A tyrosine on one of the target's helices is the landmark of this site, with nonpolar side chains to one side and lysines and glutamates nearby. The target is an NYN domain-containing protein, possibly a single domain of it, and the binder is an 86-residue helical minibinder. All structures here are predicted, and every change in binding is a computational estimate rather than a measurement.

Target: MQKVKKNNAYIDGANLHKGIGQLNWDFDYGKFRVWLREKYGVGQAYLFLGFISKYKALYTRLQEQGYTLVFKDITYDGKGKVKGNCDADIVVKVMKDAYEENFEQAILVSSDGDYASLVSFLLEKKKIQSVLSPALPQKCSILLKRTGVKISYLNDQKTILSGKPSDKKKKPPVRTKSHKGLSRGDGFSVQ

Starting binder: MTLKELEEVLKKMEKQLEYIEKNYNEKLAKAYLKQFEFVFDYIVEALRKAKDEEERKKLLEYIIRSARMMVEIIEILKKEKKKKKQ

Predicted structure:
Amino acid sequence: MQKVKKNNAYIDGANLHKGIGQLNWDFDYGKFRVWLREKYGVGQAYLFLGFISKYKALYTRLQEQGYTLVFKDITYDGKGKVKGNCDADIVVKVMKDAYEENFEQAILVSSDGDYASLVSFLLEKKKIQSVLSPALPQKCSILLKRTGVKISYLNDQKTILSGKPSDKKKKPPVRTKSHKGLSRGDGFSVQ
Amino acid sequence: MTLKELEEVLKKMEKQLEYIEKNYNEKLAKAYLKQFEFVFDYIVEALRKAKDEEERKKLLEYIIRSARMMVEIIEILKKEKKKKKQ
């Protein structure tokens, strides 16, 4: 039997951070990484984000949880400089990986309509399994919905992805890692 | 290379792909694929240097177009290889 290629997740860090900040429960990045592996067969979970040096400990925790961090270049917005650098880096990486046959199917984690043409291409080639929307259904881009891709909403997965408040009373004997992933507002600015 | 020049290169690539679809030649298809790889890498580097928002959006569209053509020519190569085995 030939080895089956694993799926890859491509995660827009800023979009994810914004979306989970609007949920009424604590999103756990550690549980999310496990869920991606178990539910979607994800071997590489690429998390695209802007590097801010004061959040180095946060980035270390994400890496230990099994994310492959991809730091984007900082862009300056002075006179109409482009914002969406994360969009470009994700599209380039996904297209290169698709060409090089580095994954069976992609999982895209974003609610941003700027990915609609990428998603349509991957659908045509049967190289995308699902979009995971950090945004609630009514805030997820209509452009993504119109592609016909399967969209799953992270809010529907509270039971699996939530850090439990009661776990805070237990004092684990191990490192400072916790069931909670990143707190809202930490480390995902796009400059 | 200017965006206008890149557009013309991509149009040429589209015609080359169309030709291979109708007149399969393995050696030529592999040569075209190498040319497409070079153009894709060039566009990626141009995107890294581009500062103008409109230019960056157009370059991103070109990245998708070139990669689509690379995938299509690989699919043709695979399909034709299976025909030879059967």

The binder's helices 2 and 3 lie across the target's Ala88, Val91, Val92, Met95, Phe121 and that tyrosine, Tyr99. Each mutant is built on and compared with the working design, the best so far. Mutations always refer to the binder.

## Mutant 1: I64L

I64L is predicted to be harmful. On binder helix 3, Ile64 rests against the target's Val91 and Ser117. Leucine keeps Ser117 but trades Val91 for Met95 and Leu118, while the binder's Leu33 and Glu37 lose hold of target Tyr99. Moving the side chain's branch point may shift how the whole binder sits.

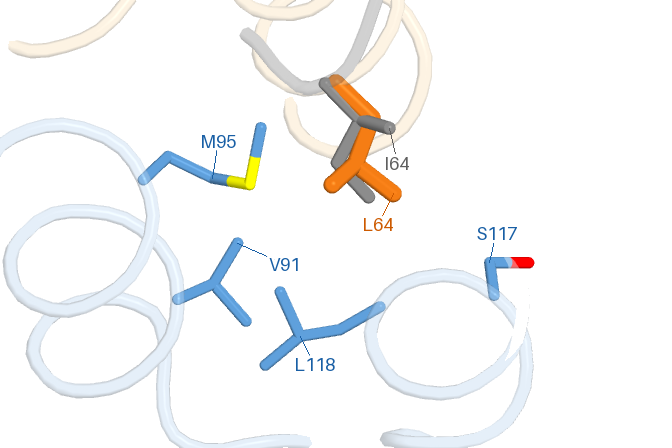
I64L with target Val91, Met95, Ser117 and Leu118, showing the old side chain in gray, the new one in orange and target residues in blue. Here and below, any dashes link polar atoms that lie close in one sampled model; the text goes by what most predictions agree on, which may be fewer bonds.

## Mutant 2: I64M

Computed binding goes down with I64M. Methionine keeps the target's Val91, leaves Ser117 and reaches Met95 and Leu118. These nonpolar partners ought to suit it, so the contacts do not account for the drop.

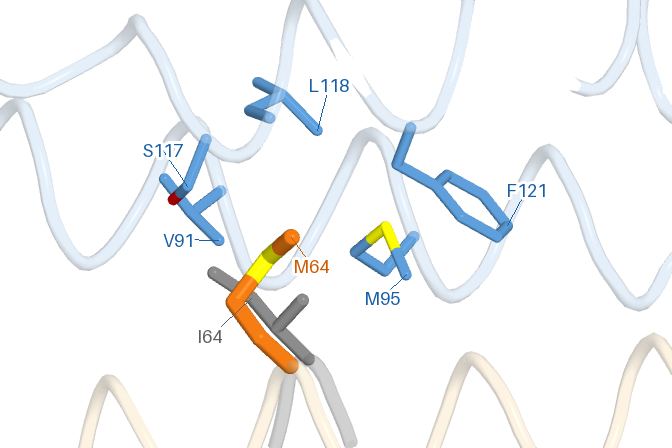
I64M with target Val91, Met95, Ser117, Leu118 and Phe121.

## Mutant 3: R56K

R56K lowers predicted binding. Arg56, early in binder helix 3, only grazes the target's Asn85 and Ala88. The shorter lysine keeps the charge but brushes Asn85 alone, a small difference that offers at best a partial explanation. The starting binder remains the working design.

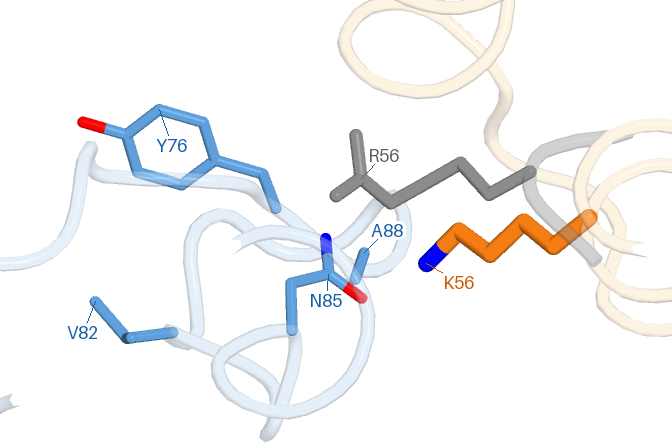
R56K with target Tyr76, Val82, Asn85 and Ala88.

## Mutant 4: V44F+E75L

With V44F+E75L, computed binding falls sharply, and the complex cannot be modelled reliably. In the working design, Val44 on helix 2 sits against target Val92, and Glu75 on helix 3 forms a salt bridge with target Lys125. A phenyl ring may crowd the first contact, and leucine cannot make the second. Either could be responsible.

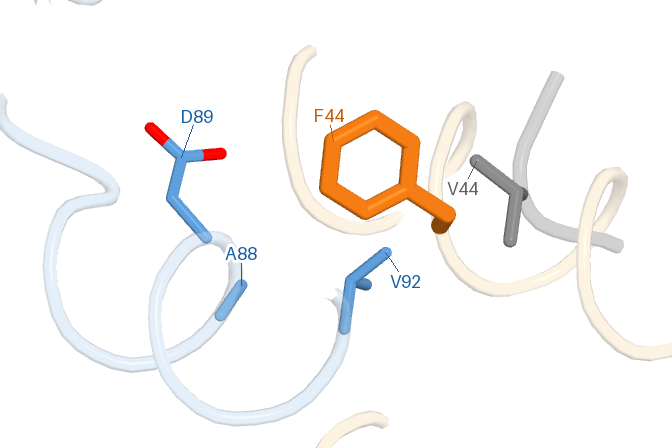
V44F with target Ala88, Asp89 and Val92.

## Mutant 5: E37L

The prediction for E37L is that it harms binding. Glu37 on binder helix 2 both lies against target Tyr99 and hydrogen-bonds to it. Leucine has no polar tip and hardly reaches the ring, and the binder's Val71 loses Tyr99 too. Looser contact around the tyrosine is a plausible cause.

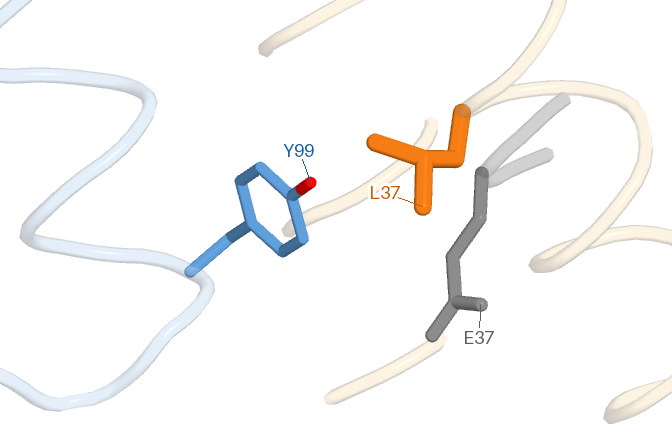
E37L with target Tyr99.

## Mutant 6: F40W+R56S+A67V+K78H

F40W+R56S+A67V+K78H is predicted to be very harmful, leaving no trustworthy binding arrangement. It enlarges Phe40 and Ala67, which meet the target's Lys96 and Met95 at the center of the interface. It also shortens the peripheral Arg56 and replaces Lys78, the salt-bridge partner of target Glu101, with a mostly neutral histidine. Crowding and lost charge pairing may both contribute.

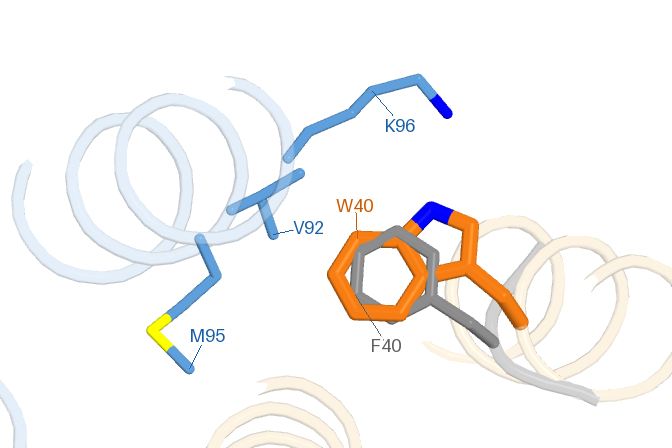
F40W, with the mutant laid onto the earlier design's pose, beside target Val92, Met95 and Lys96.

## Mutant 7: E53R

Computed binding drops with E53R. Glu53, near the start of binder helix 3, has no lasting contact with the target. Arginine comes just within reach of the target's Lys83 and Asp114, meeting both a like and an opposite charge without forming a salt bridge. Such faint contacts leave the cause unclear.

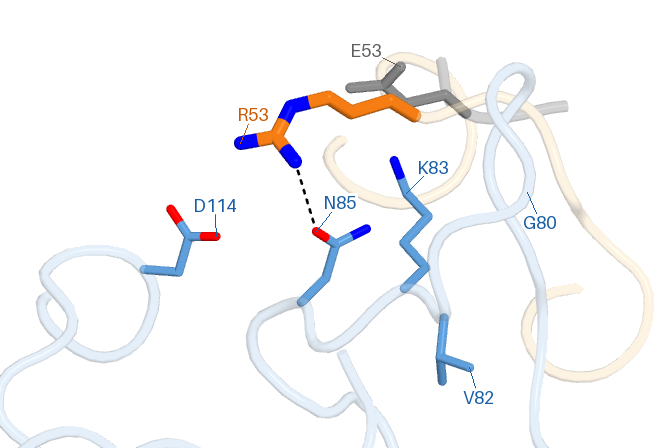
E53R with target Gly80, Val82, Lys83, Asn85 and Asp114.

## Mutant 8: R56K+I64M+V71Y+K85A

The combination R56K+I64M+V71Y+K85A is predicted to be harmful. Binder Met64 leaves target Val91 and adds Met95, Leu118 and Phe121. Tyr71 keeps valine's partners, the target's Tyr99, Phe121 and Lys125, and adds Ala98. Lys56 only brushes target Asn85, and binder position 85 stays clear of the interface.

Elsewhere, the binder's Phe40 gains target Val92 and its Arg48 pairs with target Asp89, so extra contacts are evidently no guarantee. R56K and I64M each lower computed binding alone, which leaves the tyrosine's own effect unknown.

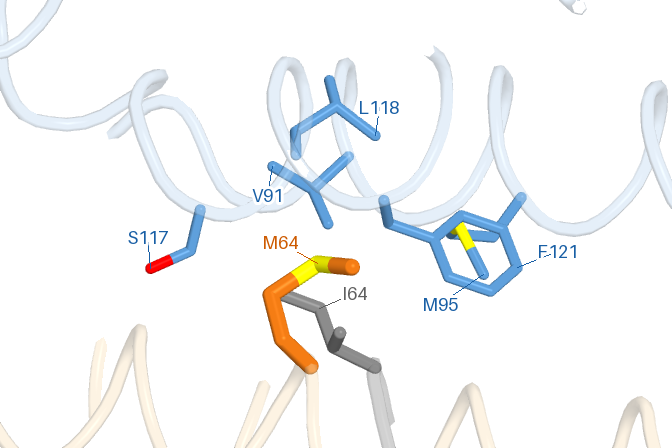
I64M with target Val91, Met95, Ser117, Leu118 and Phe121.

## Mutant 9: E37K+R48L+M70I+V71F

Computed binding goes up with E37K+R48L+M70I+V71F, which becomes the working design. On helix 3, Phe71 retains the target's Tyr99, Phe121 and Lys125 and extends to Ala98 and Lys127. An aromatic ring suits this patch of other rings and long lysine stems. Ile70 meets Tyr99 as methionine did.

On helix 2, Lys37 lies against target Tyr99 without glutamate's hydrogen bond, Leu33 loses that tyrosine, and Leu48 brushes target Asp89. Fuller packing at position 71 is an appealing explanation, but no mutant isolates it.

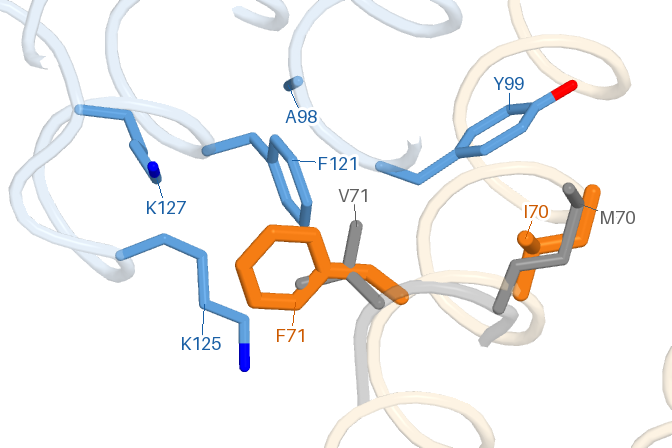
V71F and M70I with target Ala98, Tyr99, Phe121, Lys125 and Lys127.

## Mutant 10: L47I+E53L+R68Q+E72D

L47I+E53L+R68Q+E72D weakens modelled binding. On binder helix 3, Gln68 still lies on target Phe121 and avoids arginine's like-charge approach to Lys125, but forfeits the salt bridge to Glu124. Asp72 forms a salt bridge with target Lys125, which glutamate only grazed. Ile47 has less hold on target Ala88 than leucine had, and position 53 remains out of contact. The losses at 47 and 68 may outweigh the new pairing.

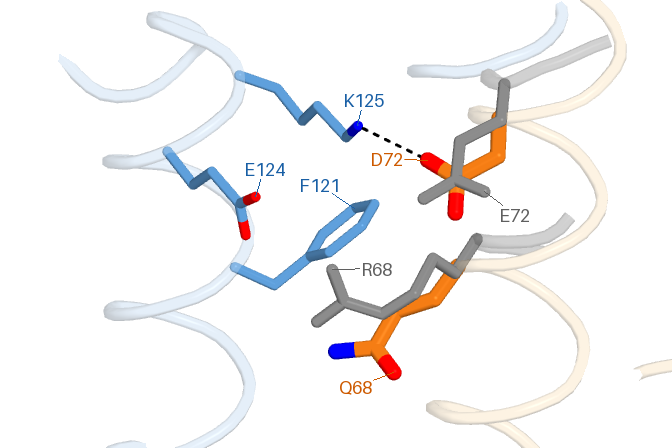
R68Q and E72D with target Phe121, Glu124 and Lys125.

## Mutant 11: K58I

K58I is predicted to be harmless, with no real gain either. Neither side chain at this helix 3 position engages the target. The binder's Glu61 gains a hydrogen bond to target Ser117, while its Leu60 and Ile64 lose Ala88 and Val91 respectively, shifts that may cancel out. The working design keeps Lys58.

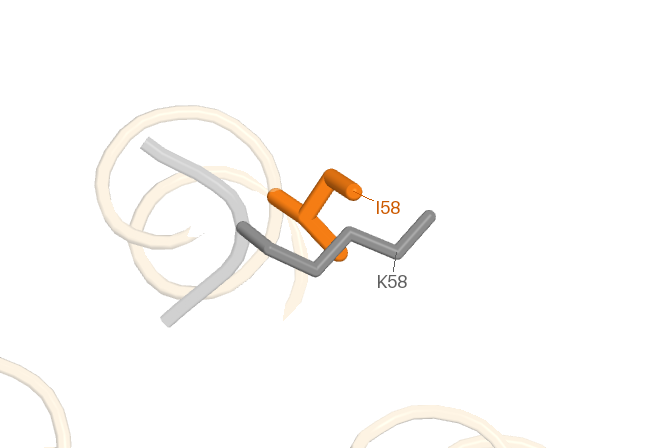
K58I, with no target residue close enough to be drawn.

## Mutant 12: V44L+I70N+F71W+I74V

Predicted binding plunges with V44L+I70N+F71W+I74V, and no dependable complex emerges. The binder's Ile70, Phe71 and Ile74 all surround target Tyr99, and they become polar, bulkier and shorter, respectively. Leucine also adds bulk opposite target Val92. Either region might lose its fit, and the effects cannot be separated.

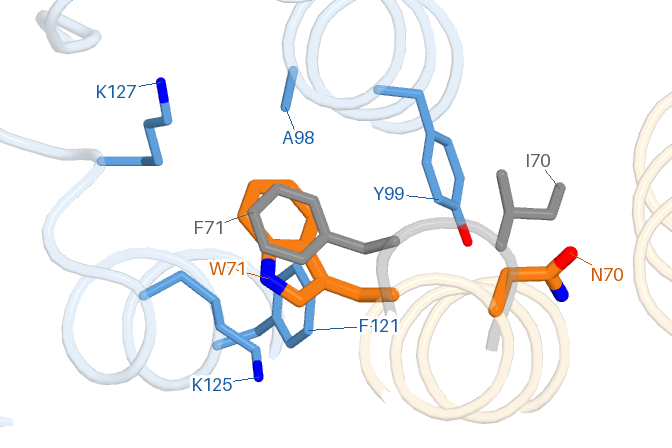
F71W and I70N with target Ala98, Tyr99, Phe121, Lys125 and Lys127.

## Mutant 13: I64M

I64M is predicted to be helpful and joins the working design. Binder Ile64 now touches the target's Val91, Met95 and Ser117. Methionine keeps the first two and swaps polar Ser117 for nonpolar Leu118.

These are the partners methionine had in mutant 2, where computed binding went down, so its contacts alone cannot explain the reversal. The mutations from mutant 9 presumably change how well a long, flexible side chain settles here.

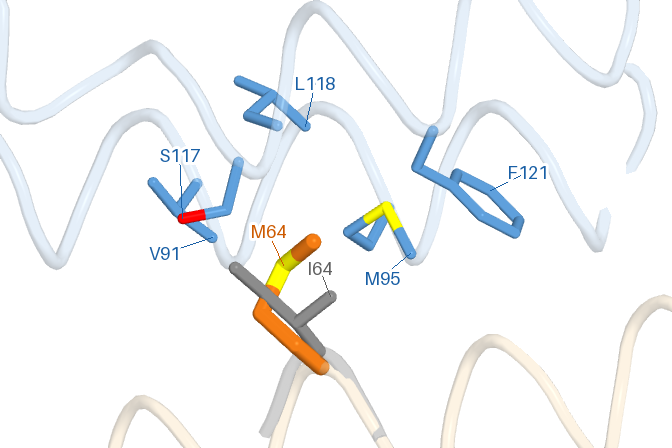
I64M with target Val91, Met95, Ser117, Leu118 and Phe121.

## Mutant 14: F40W+I63L+R68K+F71P

F40W+I63L+R68K+F71P brings a large fall in computed binding. The binder docks differently, with the mutated residues leaving their partners around target Val92, Tyr99 and Phe121. Binder Trp40 meets target Gln63, and both it and Leu63 touch the target's own Phe71. Binder Lys68 lies on target Thr68, and Pro71 on target Gly66 and Tyr67. Proline removes a well-packed ring and tends to break helices, making it a likely but unproven culprit.

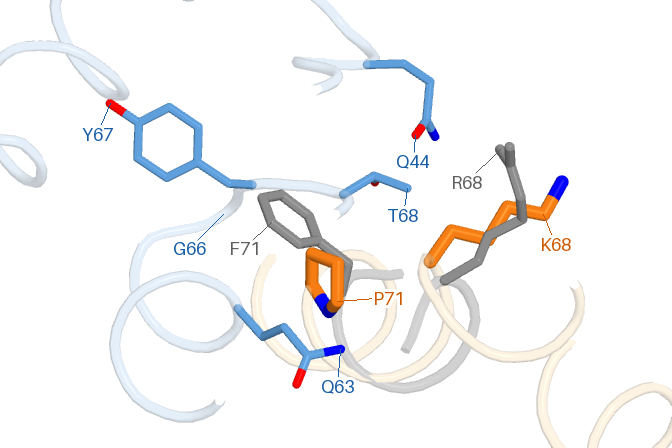
F71P and R68K, with the old binder laid onto the new pose, beside target Gln44, Gln63, Gly66, Tyr67 and Thr68.

## Mutant 15: V44A

Computed binding rises greatly with V44A, which is carried forward. Alanine touches target Val92 just as valine did, but its neighbors change. On binder helix 2, Lys37 gains a salt bridge to target Glu100, Phe40 reaches Met95 and Leu48 meets Ala88. On helix 3, Leu60, Ile63 and Met64 lose target Ala88, Val92 and Val91, respectively.

The smaller side chain probably lets helix 2 settle closer to the target. That fits the steep predicted losses with phenylalanine or leucine here, though both came with other mutations.

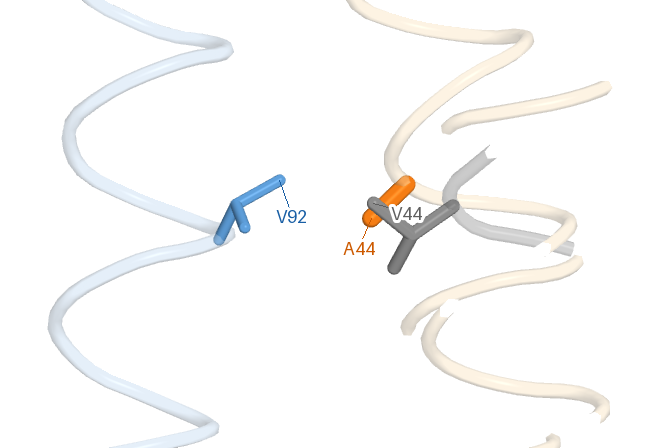
V44A with target Val92.

## Mutant 16: S66A

S66A leaves predicted binding essentially unchanged. This position on binder helix 3 has no persistent target contact as either residue. Alanine generally favors helices more than serine does, but no benefit shows here, and Ser66 stays.

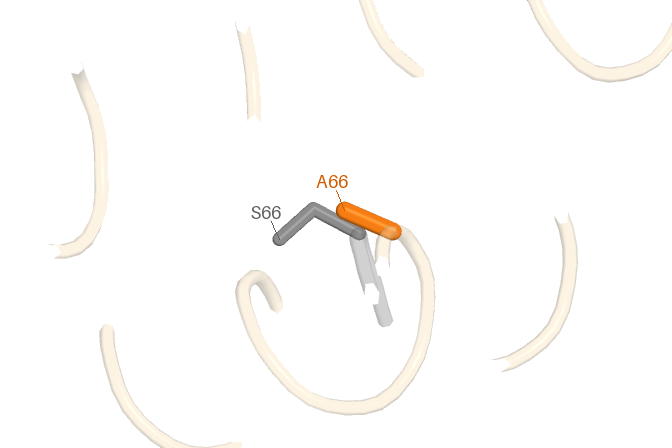
S66A, with no target residue near enough to be shown.

## Mutant 17: A67R

A67R is predicted to be severely harmful. Binder Ala67 sits against target Met95 in the nonpolar middle of the site. With arginine the binder adopts another orientation, in which the new side chain forms a salt bridge with target Asp89. The original space probably cannot hold such a long, charged residue.

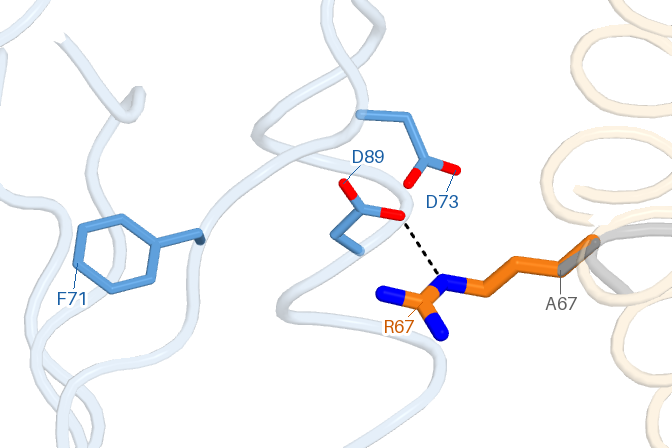
A67R, with the old binder laid onto the new pose, beside target Phe71, Asp73 and Asp89.

## Mutant 18: F36W+A67G

With F36W+A67G, computed binding goes up, and both mutations are kept. Gly67 only skims the target's Met95 and Tyr99, while the binder's Ile63, Met64 and Phe71 pick up target Val92, Leu118 and Lys127, respectively. Position 36 on helix 2 has no sustained target contact before or after. Losing a methyl group may let helix 3 sit closer, or tryptophan may act through the binder's own packing. The pair does not tell us which.

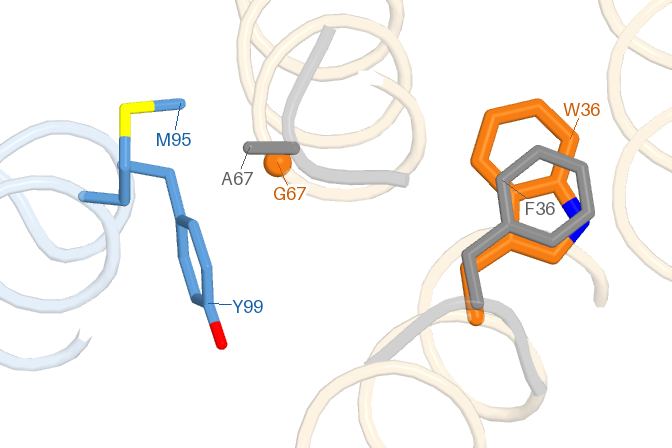
A67G and F36W with target Met95 and Tyr99.

## What the target wants

The best design overall is mutant 18, carrying F36W+E37K+V44A+R48L+I64M+A67G+M70I+V71F. It is predicted to bind far better than the starting binder, and its interface is modelled with confidence.

Final binder: MTLKELEEVLKKMEKQLEYIEKNYNEKLAKAYLKQWKFVFDYIAEALLKAKDEEERKKLLEYIMRSGRMIFEIIEILKKEKKKKKQ

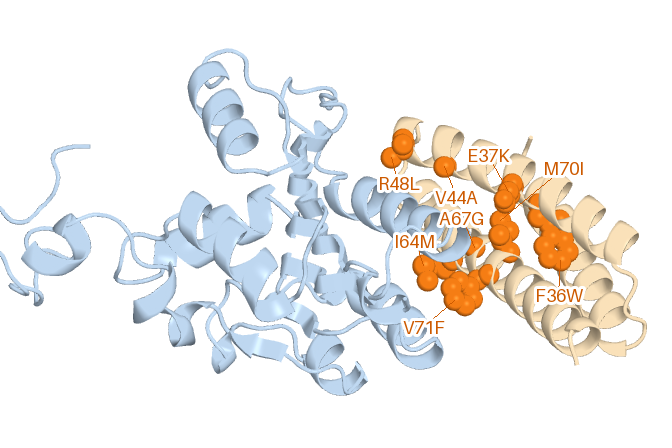
The whole final complex, with the target in pale blue, the binder in pale orange and side chains that differ from the start as orange spheres.

The predictions favor a nonpolar center with small residues where the helices approach the target closely. That means alanine at binder position 44, opposite target Val92, and alanine or glycine at 67, opposite Met95, with glycine tried only alongside Trp36.

Larger nonpolar side chains surround these. The binder's Phe40 spans target Val92, Met95, Lys96 and Tyr99, while Ile70, Phe71 and Ile74 enclose Tyr99. Binder Leu47 and Leu48 cover target Ala88, and Leu60 and Ile63 meet Val91 and Val92. Methionine at 64 reaches target Met95, Leu118 and Phe121, but is favored only after the mutations of mutant 9.

At the rim, the favored design pairs opposite charges: binder Lys37 with target Glu100, Asp41 with Lys96, Arg68 with Glu124, Glu72 and Glu75 with Lys125, and Lys78 with Glu101.

The predictions argue against arginine at 67 and, in the starting binder, against leucine at 37 or 64, lysine at 56 and arginine at 53. Extra bulk at 40 or 44 and proline or tryptophan at 71 also look risky, although that evidence comes only from combined mutations.